Our target is a CMP/dCMP-type deaminase domain-containing protein from Streptomycetaceae, or possibly one domain of it. The site we are looking at spans several strands, the neighboring loops and part of a helix.

Here is the target: MFDNQLPPGVGAALQRPGREPMTAVSAHTTLVDLHPAVTALLDRTEPAMRSVFHGRCPDAVLLSEVAVEAEASLAAEGVHDPDHEAVLDRMRHLLRGAALAAILLREPNDPAHERPIPPCSSCAPALADLGVTILEVPAS

And here is our starting binder, an antibody Fv: VH: QVQLVQSGAEVKKPGASVKVSCKAFGYTFLQYLIHWVRQAPGQGLEWVGWIIPLLSQTRYAQKFQGRVTMTRDTSISTAYMELSRLRSDDTAVYYCARFGSFRHKYLDSWGQGTMVTVSS VL: DIQMTQSPSSVSASVGDRVTIACQASQYIGNYLNWYQQRPGKAPQLLIYAADLLQSGVPSRFSGSGSGTDFTLTINSLQPEDFATYYCQQSDESPKTFGGGTKLEIK

Predicted starting complex, target first:
Amino acid sequence: MFDNQLPPGVGAALQRPGREPMTAVSAHTTLVDLHPAVTALLDRTEPAMRSVFHGRCPDAVLLSEVAVEAEASLAAEGVHDPDHEAVLDRMRHLLRGAALAAILLREPNDPAHERPIPPCSSCAPALADLGVTILEVPAS
Amino acid sequence: QVQLVQSGAEVKKPGASVKVSCKAFGYTFLQYLIHWVRQAPGQGLEWVGWIIPLLSQTRYAQKFQGRVTMTRDTSISTAYMELSRLRSDDTAVYYCARFGSFRHKYLDSWGQGTMVTVSS
Amino acid sequence: DIQMTQSPSSVSASVGDRVTIACQASQYIGNYLNWYQQRPGKAPQLLIYAADLLQSGVPSRFSGSGSGTDFTLTINSLQPEDFATYYCQQSDESPKTFGGGTKLEIK
């Protein structure tokens, strides 16, 4: 049982018009297996500006799920083995009107528990590129 | 391993309210949506709504708008559904269920159900 | 809301028979179609997801097919434990609507 640690307790939700919200929290695994198009998008952030959790936060996991959906959507139209930009373009379409919110997860009596947080410095540019609005999430 | 355990049966009079609980075990409560589904005696399944435990955000079927409130207590991994102004046709078994996969979008674990009987 | 039309409402069949249950969505839902089995007095259990993928532990005599708007659940070589009500559910958008159910009675 071997966990290199994931980012400290963070939860994120991605809402899209007409769809059920998607959620992710920090996992106990050491690696997050992201869709390559999402990895490529995150890697556009200059190394010096990247989060210490680059590629491992819940926001990236949620974007990776949308990338998988995008690739499946392209395959249904007869487009197979799309390059990363084709996947990202489909993601921008699938994410039209989407919003993401994230909160800290601590012990329930910790004053930081459920406090809204912005996306990390790796994910913020990627979310902006995909046209995702960032919401401040009130606890109540 | 994933388990949802619901509160016990309730008998209520018309006009009252009921609050059903659903305690989650064996997974990270905040990571998954909880759906509520009901089944009147001898009838099919009817979707009531969902809650995002992470954000305490909800969506309800239009039929229940204004009468249902879904909440949660993250400290005890428990979701709640409260239905007010009860009528006899609200008599049903109420289920909570976990939304298990965004990729495949199914309800993969169901609570045992809570019978709510509304009688005069 | 997406309406799910399920037929037949009931079917009576013998052990060993092949049974087919149909489900139709009022609009395109791709492969976002699940099947649940509900035995009397029990909660529903997921049987098939994504139209044709069997949940872990489900016998291979169950199969699903279809995409778009028309879907089918097939039970080959019906067994006594298959006596239950079967529901389709669209999972493409909220509200996650169910079909009216098909009660399978074993002769």
């Amino acid at each position: 049982m071997f966990d290199n640690q994931l980012p400290p307790g963070v939860g994120a939700a991605l809402q899209r018009p007409g769809r059920e919200p998607m959620t992710a929290v920090s996992a106990h695994t050491t690696l997050v297996d992201l869709h390559p198009a999402v990895t490529a998008l995150l890697d556009r952030t200059e190394p010096a500006m990247r989060s210490v959790f680059h590629g491992r936060c819940p926001d990236a996991v949620l974007l990776s799920e949308v990338a998988v959906e995008a690739e499946a959507s392209l395959a249904a139209e007869g487009v197979h083995d799309p390059d990363h930009e084709a996947v990202l373009d489909r993601m921008r379409h699938l994410l039209r009107g989407a919003a993401l919110a994230a909160i800290l997860l601590r012990e329930p009596n910790d004053p930081a528990h459920e406090r809204p947080i912005p996306p990390c410095s790796s994910c913020a540019p990627a979310l902006a590129d995909l046209g995702v609005t960032i919401l401040e999430v009130p606890a109540s | 391993q994933v388990q949802l355990v619901q509160s016990g049966a309730e008998v209520k009079k018309p006009g009252a309210s009921v609050k059903v609980s659903c305690k989650a075990f064996g997974y990270t409560f905040l990571q998954y949506l909880i759906h509520w589904v009901r089944q009147a005696p001898g009838q099919g399944l009817e979707w009531v709504g969902w809650i995002i435990p992470l954000l305490s955000q909800t969506r309800y079927a239009q039929k229940f708008q204004g009468r249902v409130t879904m909440t949660r207590d993250t400290s005890i991994s428990t979701a709640y559904m409260e239905l007010s102004r009860l009528r006899s046709d609200d008599t049903a078994v109420y289920y909570c269920a976990r939304f298990g996969s965004f990729r495949h979008k199914y309800l993969d674990s169901w609570g045992q159900g809570t019978m709510v009987t509304v009688s005069s | 809301d997406i309406q799910m039309t399920q037929s037949p409402s009931s079917v009576s069949a013998s052990v060993g028979d092949r049974v087919t249950i149909a489900c139709q969505a009022s609009q395109y839902i791709g492969n976002y179609l699940n099947w649940y089995q509900q035995r009397p007095g029990k909660a529903p259990q997921l049987l098939i997801y994504a139209a044709d993928l069997l949940q872990s532990g489900v016998p291979s005599r169950f199969s699903g097919s279809g995409s778009g708007t028309d879907f089918t659940l097939t039970i080959n070589s019906l067994q006594p434990e298959d006596f239950a009500t079967y529901y389709c559910q669209q999972s493409d958008e909220s509200p996650k609507t169910f079909g009216g159910g098909t009660k399978l009675e074993i002769k």

Numbering is sequential along each chain. Binder residues carry a VH or VL label, and all others are the target's. Every structure and outcome you will meet is computed, with nothing measured at the bench. Each variant makes one substitution in the best design so far, which we call the incumbent.

## VH Q57Y

We begin in CDR-H2, replacing glutamine with the aromatic tyrosine. The starting design has no reliable placement on the target, so we cannot say what the glutamine touches. The predicted effect on binding is detrimental. The variant's placement is also uncertain, leaving us no structural explanation.

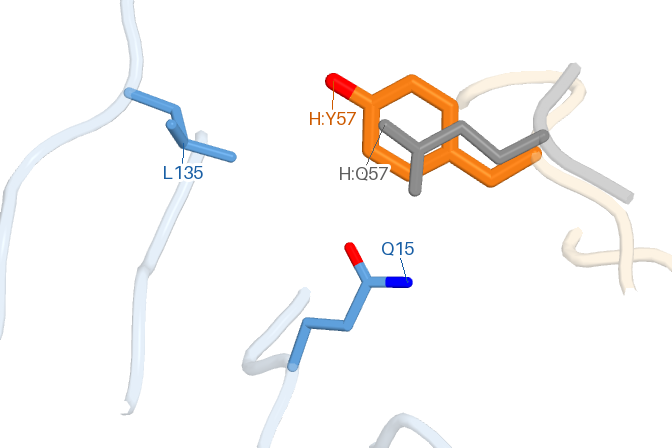
VH Q57Y near target Q15 and L135, with the old side chain gray, the new one orange and target residues blue. In every panel, a dashed line is a polar contact in that particular model; the description keeps to bonds found in a majority of the models.

## VH L55K

In the same loop, a leucine with unknown contacts becomes a positively charged lysine. The predicted affinity, set against the incumbent, comes out behind. Losing a hydrophobic side chain may matter, but there is no dependable complex to check that against.

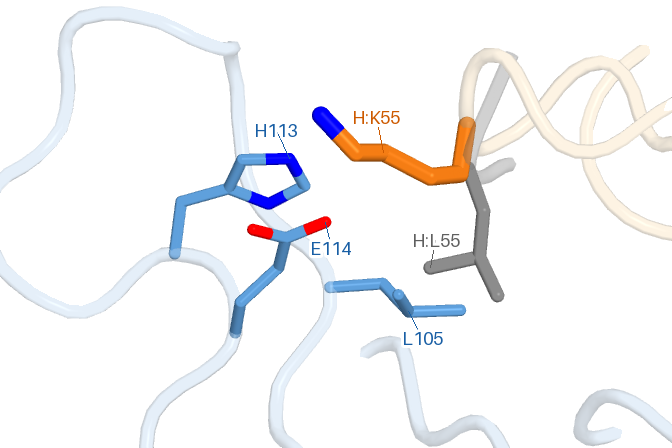
VH L55K near target L105, H113 and E114, with the old binder laid onto the new pose.

## VH L54M

Next door, another leucine of unknown contacts becomes the longer, more flexible methionine. This is likely a poorer binder than the incumbent. Its position on the target is too uncertain to tell us why, and we keep the starting design.

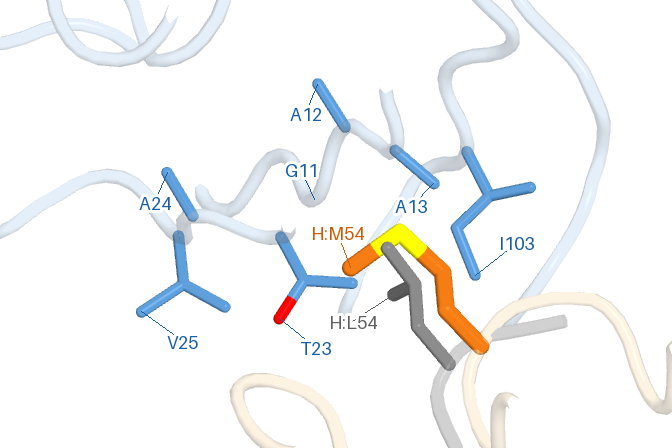
VH L54M among target G11, A12, A13, T23 and I103.

## VL S94Y

Now to CDR-L3, where tyrosine replaces a small serine whose partners we cannot assign. The variant shows far better predicted binding, and the antibody takes up a well-defined position. VL Y94 hydrogen-bonds to target E20 and rests against it. Presumably the ring carries its hydroxyl farther than serine can reach while adding contact surface. This becomes our incumbent.

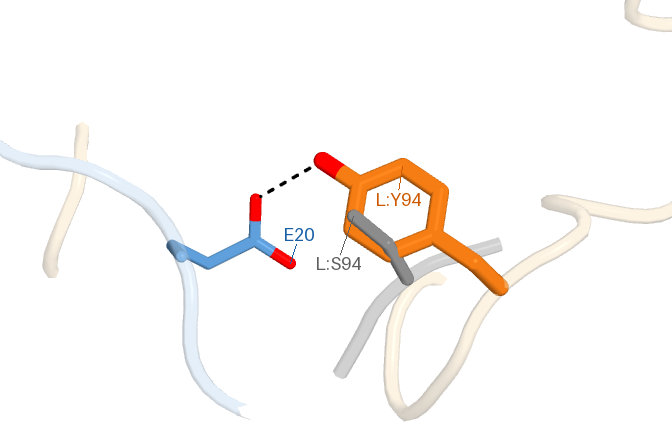
VL S94Y beside target E20.

## VL K96R

VL K96, also in CDR-L3, forms a salt bridge with that same E20. Arginine keeps the charge but spreads it over a broader, flat group. This variant will presumably bind far more weakly than the incumbent. The complex loses its clear arrangement, which suggests that positive charge alone is not enough here.

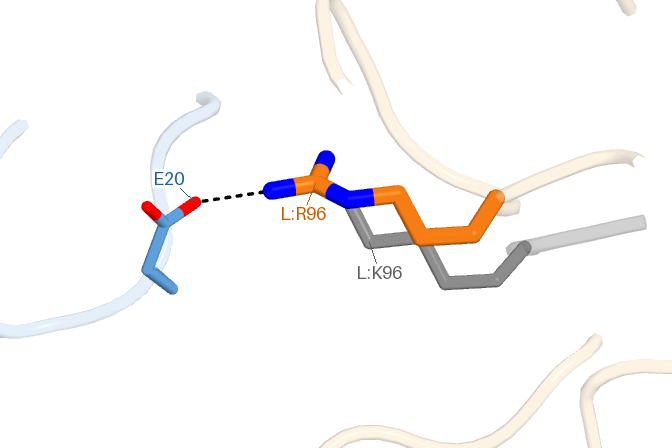
VL K96R beside target E20.

## VH R103Y

In CDR-H3, VH R103 makes a salt bridge with E65 and leans on V68, both helical residues of the target. What if it becomes tyrosine? The computed call is far worse. We can no longer place the antibody reliably, plausibly because a neutral ring cannot replace the charge pair.

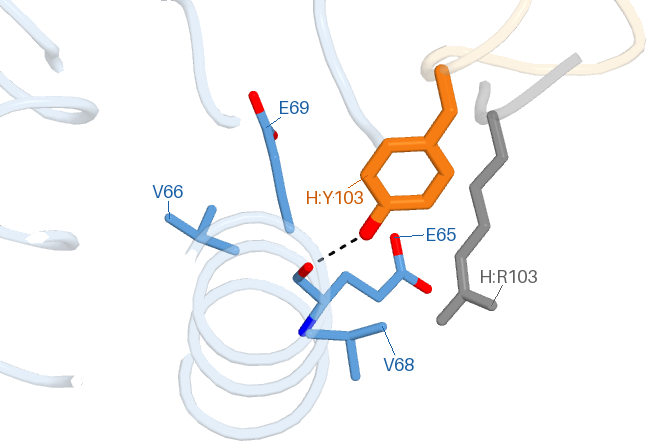
VH R103Y near target E65, V66, V68 and E69.

## VH Q31G

VH Q31, in CDR-H1, makes a backbone hydrogen bond to target T23. Glycine removes its side chain altogether. The predicted effect on binding is favorable.

The backbone bond survives, and VH Y32 now meets target H28, although VH R103 loses touch with V68. Perhaps the glutamine side chain is dispensable and the loop settles more easily without it. We carry VH Q31G forward alongside VL S94Y.

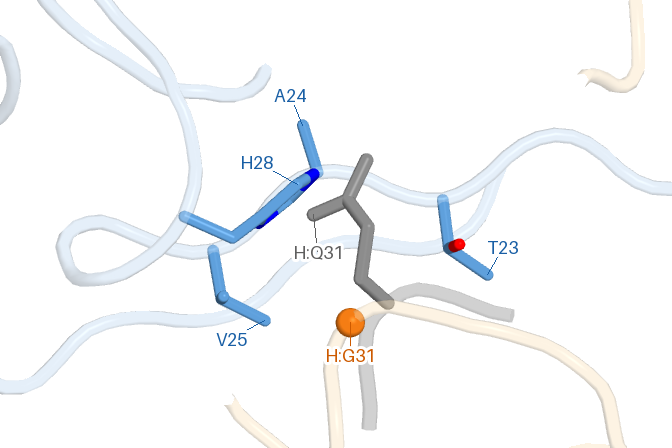
VH Q31G near target T23, A24, V25 and H28.

## VH G31N

That glycine, with its backbone bond to T23, now becomes asparagine. The modelled affinity comes out far behind the incumbent's, and no trustworthy pose emerges. Size alone cannot explain this, since the larger glutamine allows a defined complex. Asparagine's amide sits closer to the backbone and might disturb it, but that is conjecture.

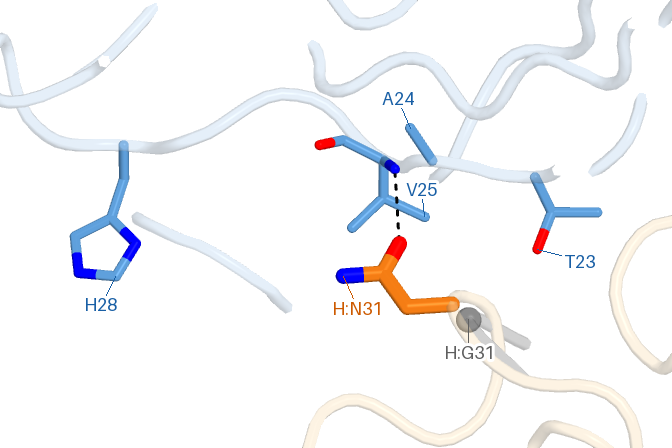
VH G31N near target T23, A24, V25 and H28.

## VH F99Y

Back in CDR-H3, VH F99 lies against target E20. Tyrosine adds just a hydroxyl to the ring. The result is likely a far poorer binder than the incumbent.

Yet VH Y99 keeps the packing and even hydrogen-bonds to E20, while VH Y32 loses H28. These contacts hardly explain so large a drop, though the hydroxyl may be costly to bury. Notice that an added hydrogen bond need not improve a design.

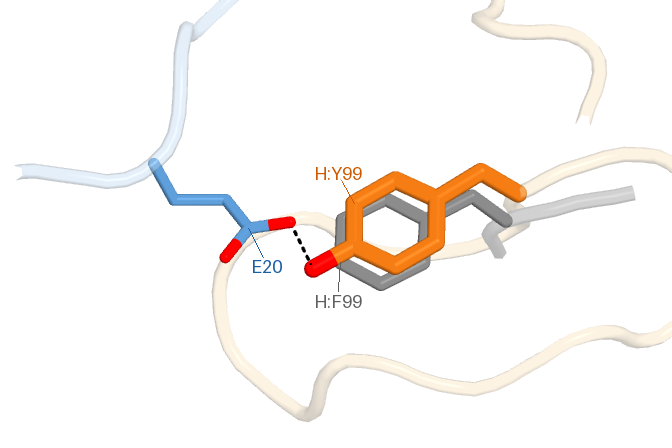
VH F99Y beside target E20.

## VH F99Q

Suppose the phenylalanine against E20 becomes glutamine, which is polar and has no ring. This variant shows far poorer predicted binding, and its placement is unresolved. Together with tyrosine, it suggests that the position prefers a nonpolar side chain.

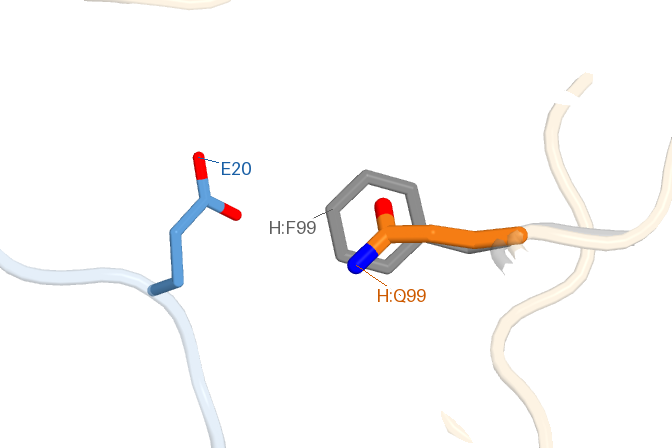
VH F99Q beside target E20, with the variant laid onto the earlier design's pose.

## VH Q57L

In the incumbent, VH Q57 of CDR-H2 hydrogen-bonds to target Q15. Leucine offers similar bulk without the amide. We expect far weaker binding from this variant. The leucine only grazes Q15, VH Y32 loses H28, and VH L55 loses A101. The likely lesson is that Q15 needs a polar partner.

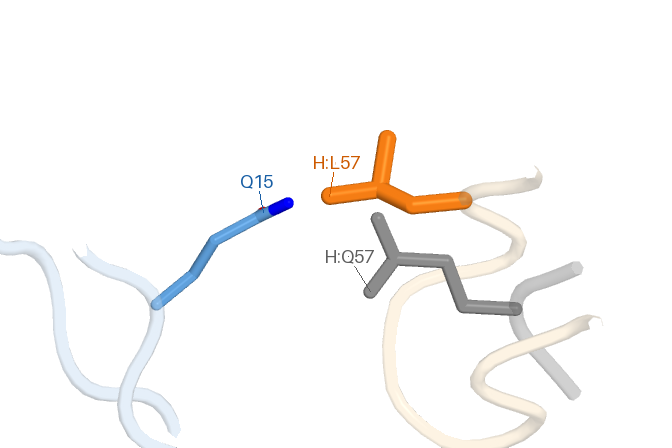
VH Q57L beside target Q15.

## VH R103Y with VH G31

We return to tyrosine at VH R103, now with VH G31 in place. Here the arginine pairs with E65 without resting on V68. The prediction is again far worse, with no settled pose. That points toward the salt bridge as the important loss in both backgrounds.

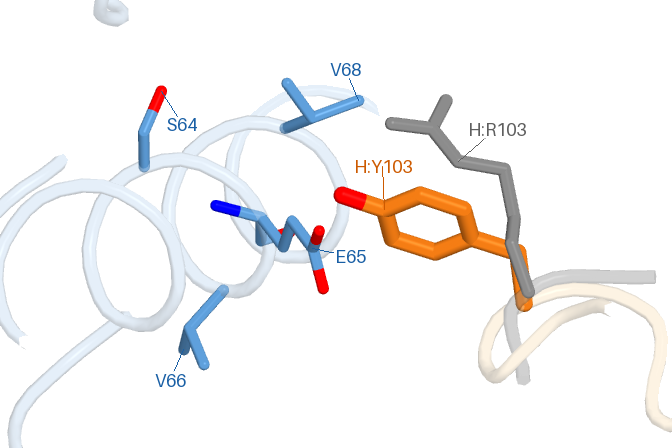
VH R103Y near target S64, E65, V66 and V68.

## VL K96R with VH G31

On this same incumbent, arginine replaces the CDR-L3 lysine that pairs with E20. The predicted effect on binding is strongly detrimental. This time we can see that VL R96 keeps the salt bridge, while VH L55 loses A101. The contacts give no clear cause, although arginine's broader tip might shift how the antibody sits.

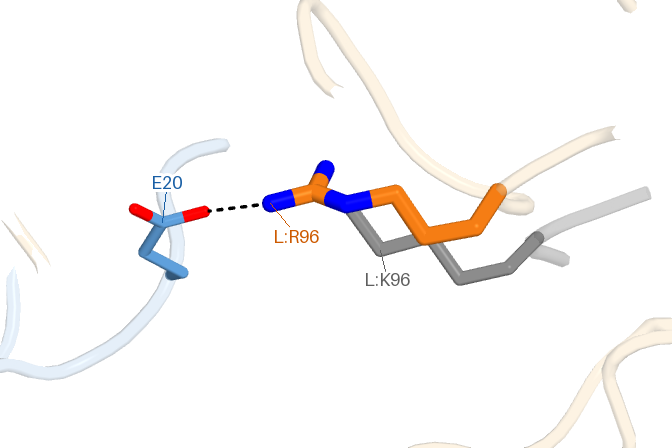
VL K96R beside target E20.

## VH F99R

Now arginine replaces the VH F99 ring that lies against E20, offering the glutamate an opposite charge. The computed affinity comes out far behind the incumbent's, and the complex is poorly defined. Like tyrosine and glutamine, arginine adds polarity where a nonpolar surface seems preferred.

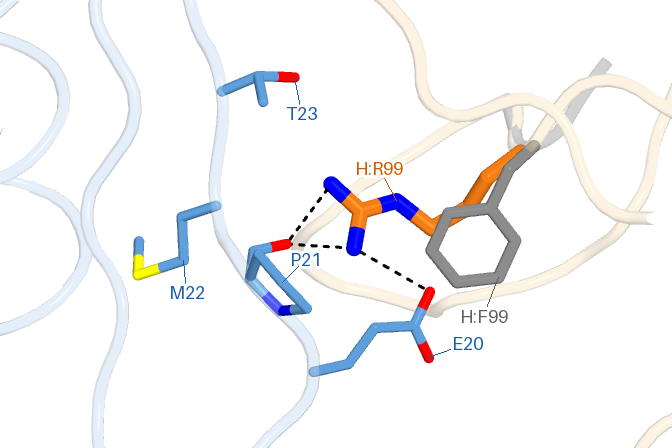
VH F99R near target E20, P21, M22 and T23.

## VH I52A

VH I52, in CDR-H2, presses against target P21. Alanine trims it to a methyl group. This is likely a better binder than the incumbent.

VH A52 scarcely reaches P21, but look at its neighbors. VH L33 and VH W50 gain contact with E20, and VH L54 with T23. Meanwhile VH L33 gives up P21, VH Y32 loses H28, and VH L55 loses A101. The smaller residue may let the surrounding side chains seat better, and we keep it.

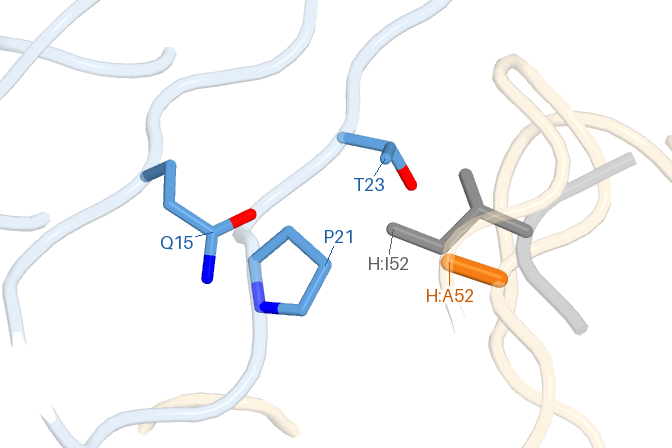
VH I52A near target Q15, P21 and T23.

## What this target wants

The best design combines VL S94Y, VH Q31G and VH I52A. It has a confidently modelled interface and is predicted to bind far better than the start.

Here is its sequence: VH: QVQLVQSGAEVKKPGASVKVSCKAFGYTFLGYLIHWVRQAPGQGLEWVGWIAPLLSQTRYAQKFQGRVTMTRDTSISTAYMELSRLRSDDTAVYYCARFGSFRHKYLDSWGQGTMVTVSS VL: DIQMTQSPSSVSASVGDRVTIACQASQYIGNYLNWYQQRPGKAPQLLIYAADLLQSGVPSRFSGSGSGTDFTLTINSLQPEDFATYYCQQSDEYPKTFGGGTKLEIK

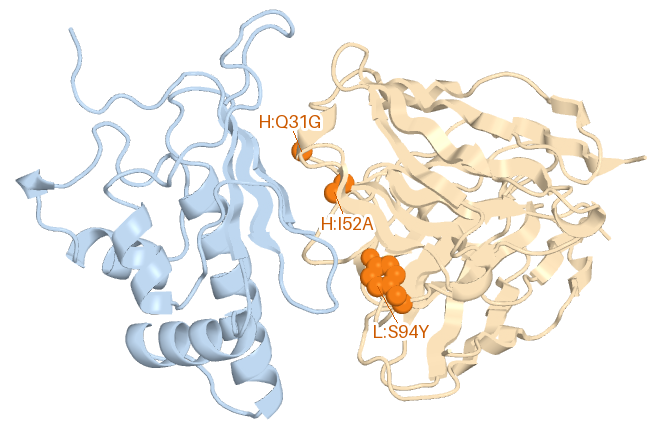
The whole final complex, with the target pale blue, the binder pale orange and the side chains that differ from the start as orange spheres.

So what do the predictions favor? First, surround the target's loop residue E20. Give it a hydrogen bond from VL Y94, a salt bridge from VH K105, despite the like charge of nearby R19, and packing from VH L33, VH W50 and VH F99.

Next, cover the strands with hydrophobic side chains: VH L54 and VH L55 against A13 and I103, and VH F102 against M22 and T23. Keep the amide of VH Q57 for Q15 and the positive charge of VH R103 for E65. Stay small at VH A52 and at VH G31, whose backbone bonds to T23.

Finally, the predictions argue against polar replacements for VH F99 and against trusting a swap because it looks conservative. Leucine is favored over methionine at VH L54, at least in the starting design, and lysine over arginine at VL K96, even though that lysine is not among the final contacts.